# A nanobody against indolepyruvate oxidoreductase

The target is indolepyruvate oxidoreductase from Candidatus Nealsonbacteria.

Target sequence: MSAGEFVLYWRKNKINNMAKSFNIITSGTGGQGLITLLQIIAEAALLEGFDVKTSELHGLSQRGGSVETHIRFGNKVYSPLVSLGSADLILSLEISEALKMLFYASPKTVFVINKNLISYPGGFEEKKLIQKIKNFGKGSKYIIPASEICQKELGKEVVSGIYLLSYAVHKNLIPLKPKSILKAVSKVVPEKYLDLNKKAFELAKK

Starting nanobody, numbered sequentially along the chain: QVQLVETGGGLVQPGGSLRLSCTASGFTIKDNIMTWYRQAPGKQRELVAVISPSGTRTNYTDSVRGRFTISRDNTKNMVYLQMNSLKPEDTAVYYCNVILGDSWGQGTQVTVSS

Every structure and change in binding here is a computed prediction, not a measurement.

## Across the three binding loops

Is the I99Y variant likely to gain or lose affinity? It is predicted to lose a great deal. In CDR3, the binder's I99 packs against target L99 and forms a backbone hydrogen bond with target K132. Tyrosine yields no reliable pose, perhaps because its ring is too bulky here. The starting design remains the parent sequence.

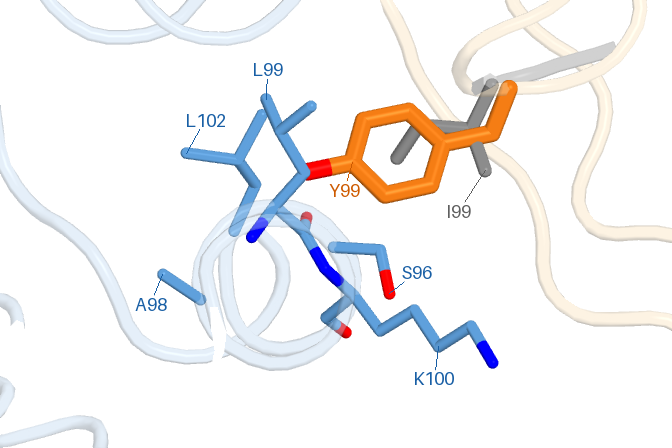
I99Y overlaid on the parent's pose near target L99 and K100, with the old side chain gray, the new one orange and target residues blue. Each close-up shows one of several predicted models, with close polar atoms joined by dashes; the text counts only contacts that most of the models share.

Where does the D31L, N32E variant land relative to the parent sequence? Above it in predicted binding, so both CDR1 replacements are carried forward. The binder's D31 only grazes target S61, and N32, L31 and E32 make no consistent target contact. The contacts therefore leave the gain unexplained.

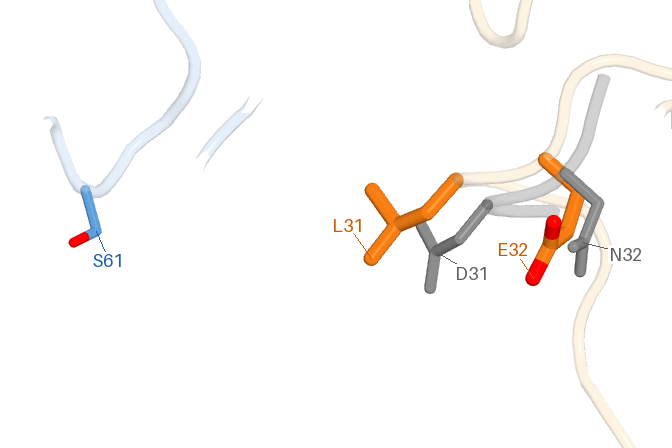
D31L and N32E, shown with target S61.

If only improved binders are worth making, does S52N qualify? No, predicted binding falls, and serine stays. Both side chains at this CDR2 position rest against target F103, while elsewhere the binder's L100 loses contact with target Y120. The larger amide may fit less comfortably beside the F103 ring.

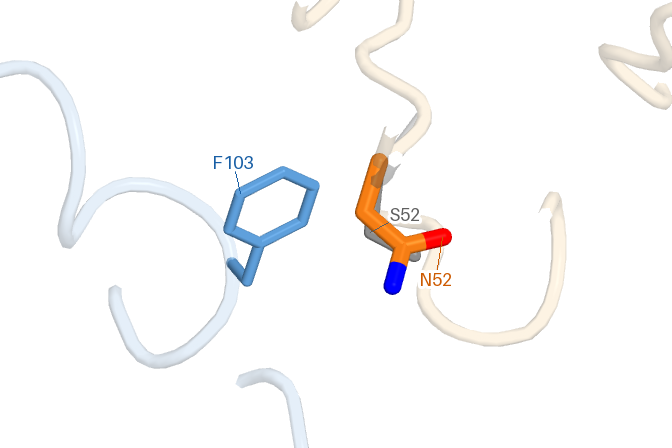
S52N beside target F103.

How would L100I change engagement with the target? It is predicted to weaken it, so leucine stays. The binder's L100, in CDR3, touches target S96, L99, Y120, F124 and L129, whereas isoleucine keeps only L129. Isoleucine branches closer to the backbone, and that shape probably cannot fill this largely hydrophobic patch as well.

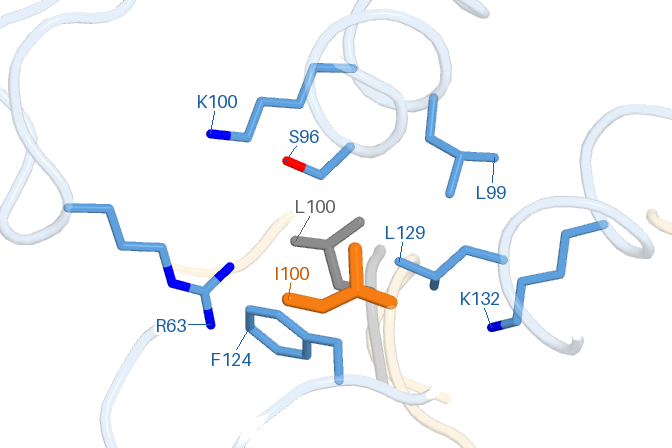
L100I among target S96, L99, F124 and L129.

## CDR2 and CDR1 around target F103

Is the S52P, R57L variant worse at binding than the parent sequence? Yes, it is predicted to be far worse, with no dependable pose. The binder's S52 lies against target F103. Its R57 forms a salt bridge with target E68, hydrogen-bonds to Y104 and packs against L84 and F103. Leucine cannot supply those polar interactions, and proline may distort CDR2, so either could be responsible.

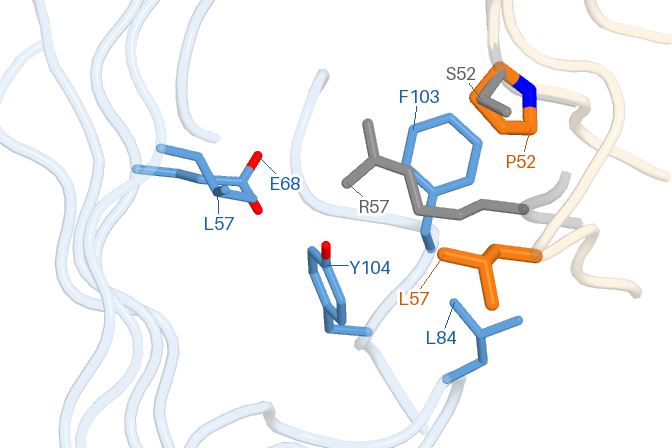
S52P and R57L overlaid on the parent's pose near target E68, L84, F103 and Y104.

Would T58D with N59D be expected to raise or lower binding? Lower it sharply, and no credible pose emerges. The binder's T58 merely brushes target L84 and F103, but N59 packs against F103 and hydrogen-bonds to the backbone of target L102, F103 and A105. Aspartate lacks asparagine's hydrogen-bond donor, and the added negative charges may be unwelcome beside backbone carbonyls.

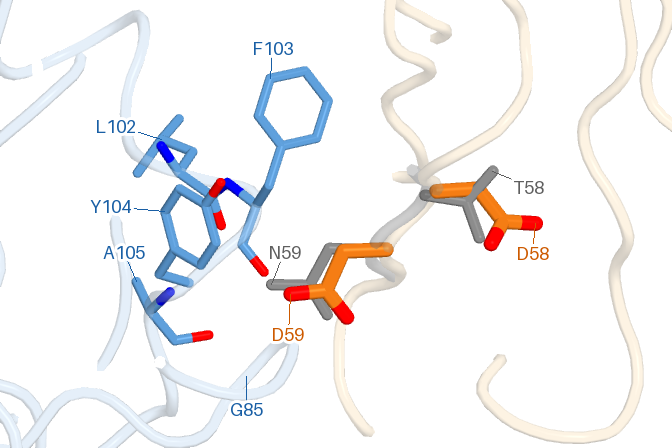
T58D and N59D overlaid on the parent's pose near target L102, F103 and A105.

Is I33G likely to gain or lose affinity? A large loss is predicted. The binder's I33, in CDR1, packs against target K100 and F103, whereas the glycine variant has no convincing pose. Since this replacement comes alone, it suggests that the isoleucine is important, probably for covering the F103 ring and the hydrocarbon stem of K100.

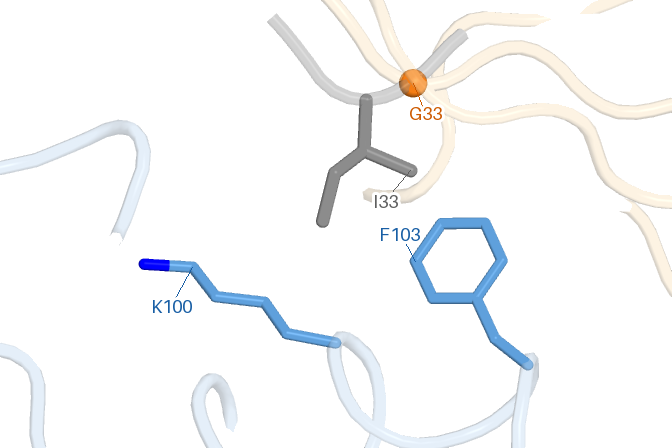
I33G beside target K100 and F103.

Where does I33L with V50P land relative to the parent sequence? Far below it in predicted binding. The binder's position 33 still touches target K100 and F103, and position 50, in CDR2, still touches F103. Binder Y37 gains a hydrogen bond to target K132, while binder L100 loses target Y120. These modest shifts do not explain so large a drop, though proline may strain the binder's strand.

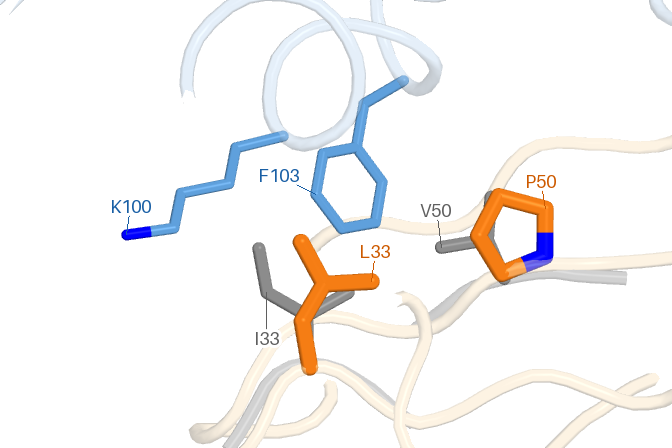
I33L and V50P beside target K100 and F103.

## Between target F103 and K132

With room only for improvements, does I33L with G101P make the cut? No, predicted binding drops steeply, and the pose becomes uncertain. In the parent sequence, I33 meets target K100 and F103, and the backbone of G101, in CDR3, hydrogen-bonds to target K132. Proline could bend that backbone out of position. However, I33L appears in both this variant and the last, so it may share the blame.

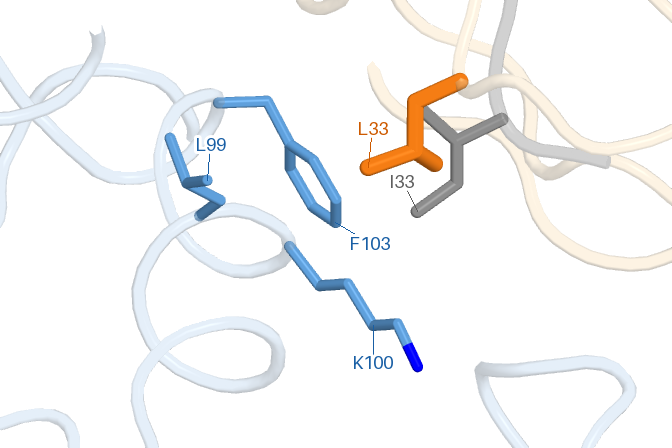
The I33L replacement near target L99, K100 and F103.

How would T58I with G101S change engagement? It is predicted to strengthen it, and this variant becomes the parent sequence. Binder I58, like threonine, only skims target L84 and F103, and S101 keeps the backbone hydrogen bond to target K132. Binder N97 and the V98 backbone gain hydrogen bonds to that same lysine, although binder L100 loses target Y120. A better-seated CDR3 may explain the gain, but neither replacement is tested alone.

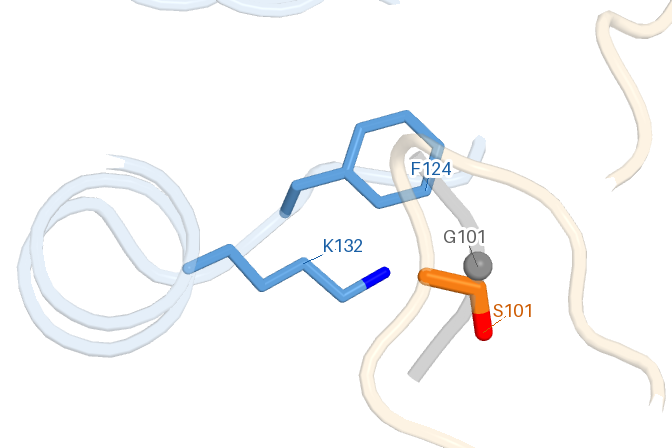
The G101S replacement near target F124 and K132.

Does the I99L variant bind worse than the parent sequence? No, it is predicted to bind better and is carried forward. Leucine preserves the packing against target L99 and the backbone hydrogen bond to K132, while the binder's neighboring L100 gains contact with target K100. Two CDR1 contacts present in the parent disappear: binder L31 against target Q62, and binder E32's salt bridge with target R63. Leucine's shape may let CDR3 settle more snugly against the target helix.

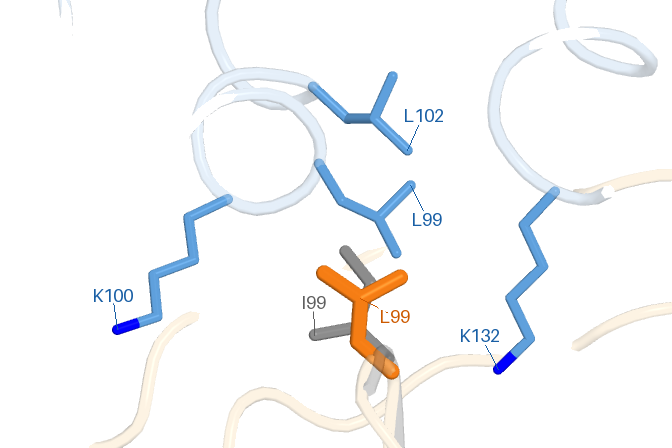
I99L among target L99, K100, L102 and K132.

Should I33P with L99F raise or lower binding? The prediction is much lower binding, without a trustworthy pose. The binder's I33 normally covers target K100 and F103, and its L99 meets target L99 and K132. Proline could disturb the first patch, while phenylalanine may crowd the second, as tyrosine seems to. Their effects cannot be separated here.

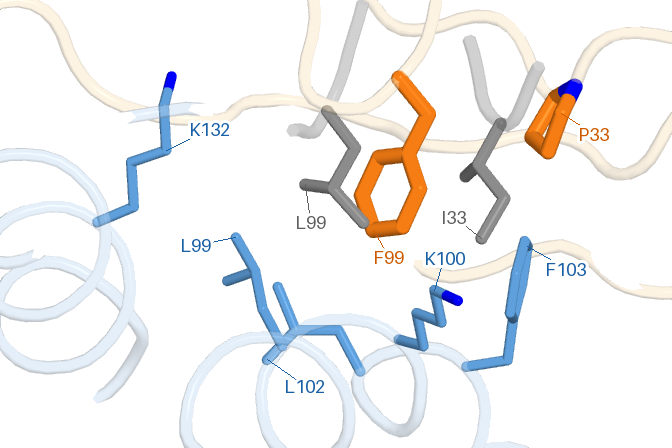
I33P and L99F near target L99, K100, F103 and K132.

Is the R57E, L100Y variant likely to gain or lose affinity? It is expected to lose heavily, and its pose is unresolved. Glutamate replaces the binder's salt bridge to target E68 with a potentially repulsive pair of negative charges. Tyrosine adds bulk where binder L100 fits against target S96, L99 and K100. Either change could unseat the nanobody.

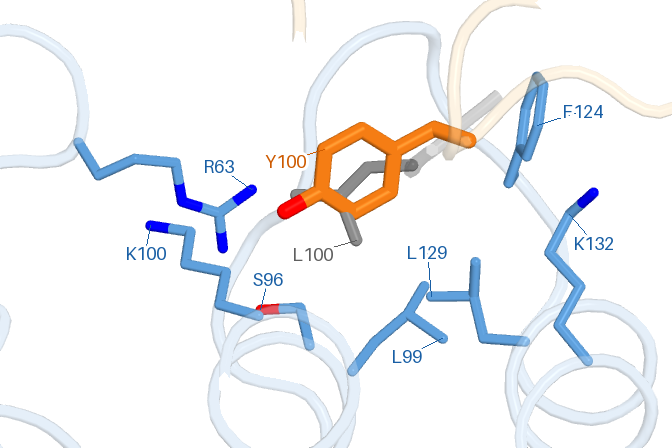
The L100Y replacement near target S96, L99, K100 and L129.

Where does R57Y with L100P stand against the parent sequence? Far beneath it in predicted binding, with no reliable placement on the target. Tyrosine might still pack against target F103, but it lacks the charge that pairs binder R57 with target E68. Proline shortens the side chain that reaches target S96, L99 and K100, and it constrains CDR3. Both are plausible causes.

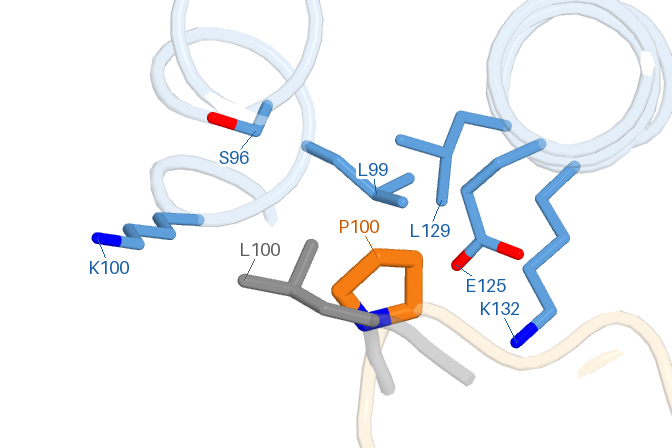
L100P overlaid on the parent's pose near target S96, L99 and K100.

If the budget covers only better binders, does V50W with D102Y qualify? No, a large fall in binding is predicted, and no firm pose is found. The binder's V50 sits against target F103, and its D102, in CDR3, against target F124 and K128. Tryptophan may overfill the first site, while tyrosine removes a negative charge that could suit the nearby lysine.

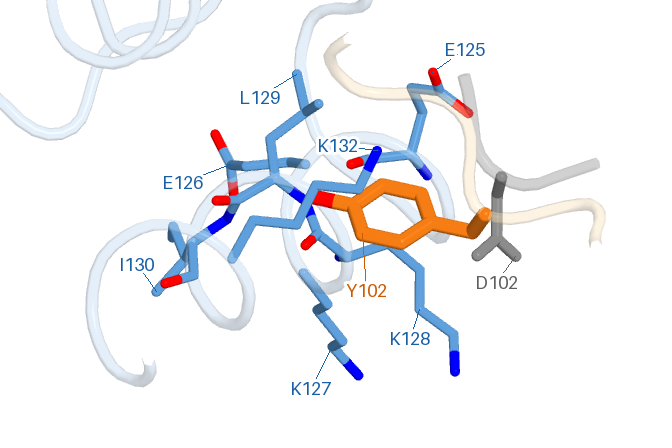
D102Y overlaid on the parent's pose near target K128, L129 and K132.

How would L99Y with D102G alter engagement? It is predicted to weaken it greatly, leaving no dependable pose. Glycine removes the binder side chain that meets target F124 and K128. Tyrosine again puts a ring where the binder meets target L99 and K132. It fares badly alone at this position in the starting design, so this result says little about D102 itself.

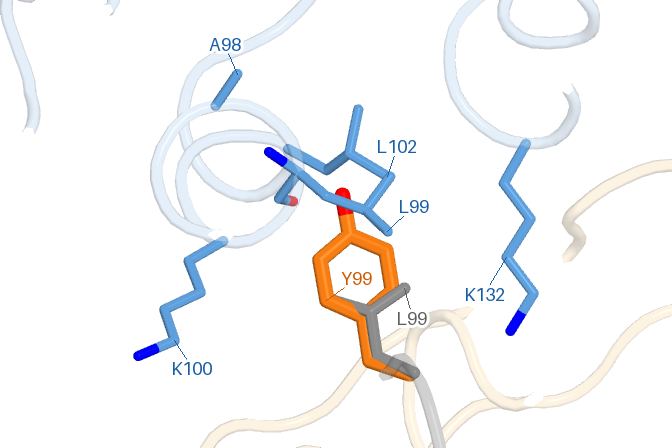
L99Y overlaid on the parent's pose near target L99, L102 and K132.

Is the I51L variant a worse binder than the parent sequence? No, it is predicted to be about equivalent, and isoleucine is retained. Both side chains at this CDR2 position make only glancing contact with target F103. Swapping similar hydrophobic residues probably matters little when they contribute so little to the interface.

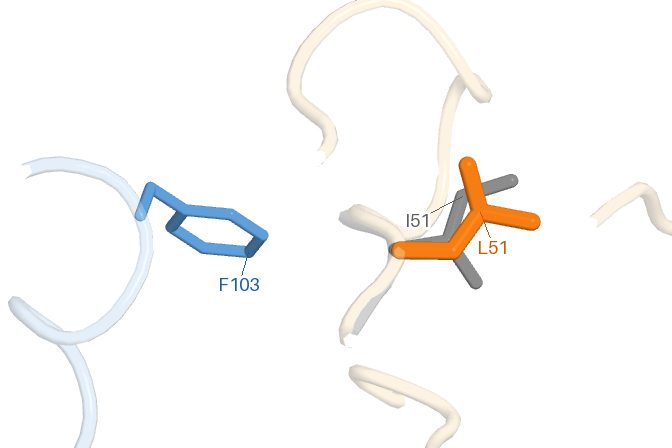
I51L near target F103.

Would V50G with L100N be expected to raise or lower binding? Lower it substantially, with no convincing pose. Glycine removes the binder's V50 side chain from target F103, and asparagine puts a polar amide where leucine packs against target S96, L99 and K100. Both probably sacrifice hydrophobic contact, in unknown proportions.

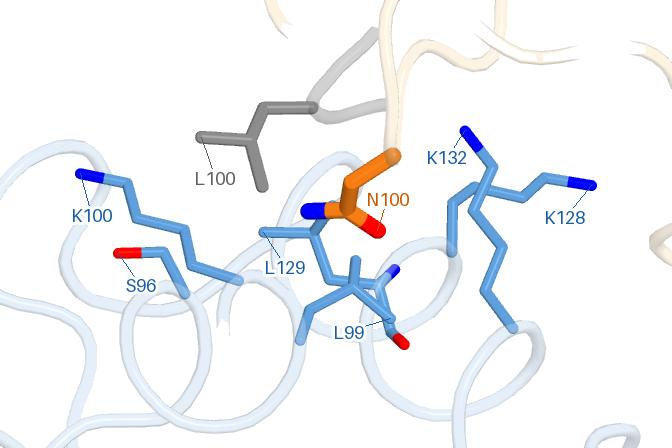
L100N overlaid on the parent's pose near target S96, L99 and K100.

## The whole interface

The best design carries D31L, N32E, T58I, I99L and G101S. It is predicted to bind far better than the starting nanobody, with a confidently modelled interface.

Final sequence: QVQLVETGGGLVQPGGSLRLSCTASGFTIKLEIMTWYRQAPGKQRELVAVISPSGTRINYTDSVRGRFTISRDNTKNMVYLQMNSLKPEDTAVYYCNVLLSDSWGQGTQVTVSS

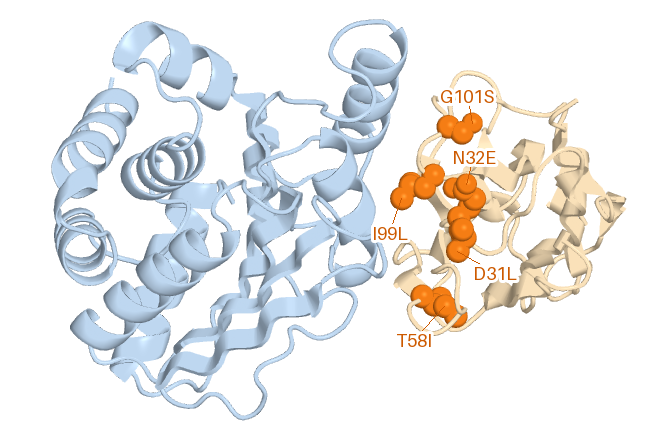
The final complex, with the target pale blue, the binder pale orange and side chains that differ from the start as orange spheres.

The predictions favor a binder that surrounds target F103 with compact side chains: I33, V50 and S52. Beside them, binder R57 supplies a positive charge for target E68 and a hydrogen bond to Y104, while N59 offers a neutral amide to the target backbone. Framework residues L47 and D62 add contacts with target F136 and P107, respectively, though neither is varied.

In CDR3, the predictions favor leucine at both 99 and 100, packed against the helix bearing target L99 and K100. Binder N97 and the backbone at 99 and 101 hydrogen-bond to target K132, and D102 rests against target F124 and K128.

The clearest changes to avoid are tyrosine at binder position 99, glycine at 33, isoleucine at 100 and asparagine at 52. Prolines, oversized rings at contact positions and replacements of R57 or N59 also accompany large predicted losses, although that evidence comes from paired replacements.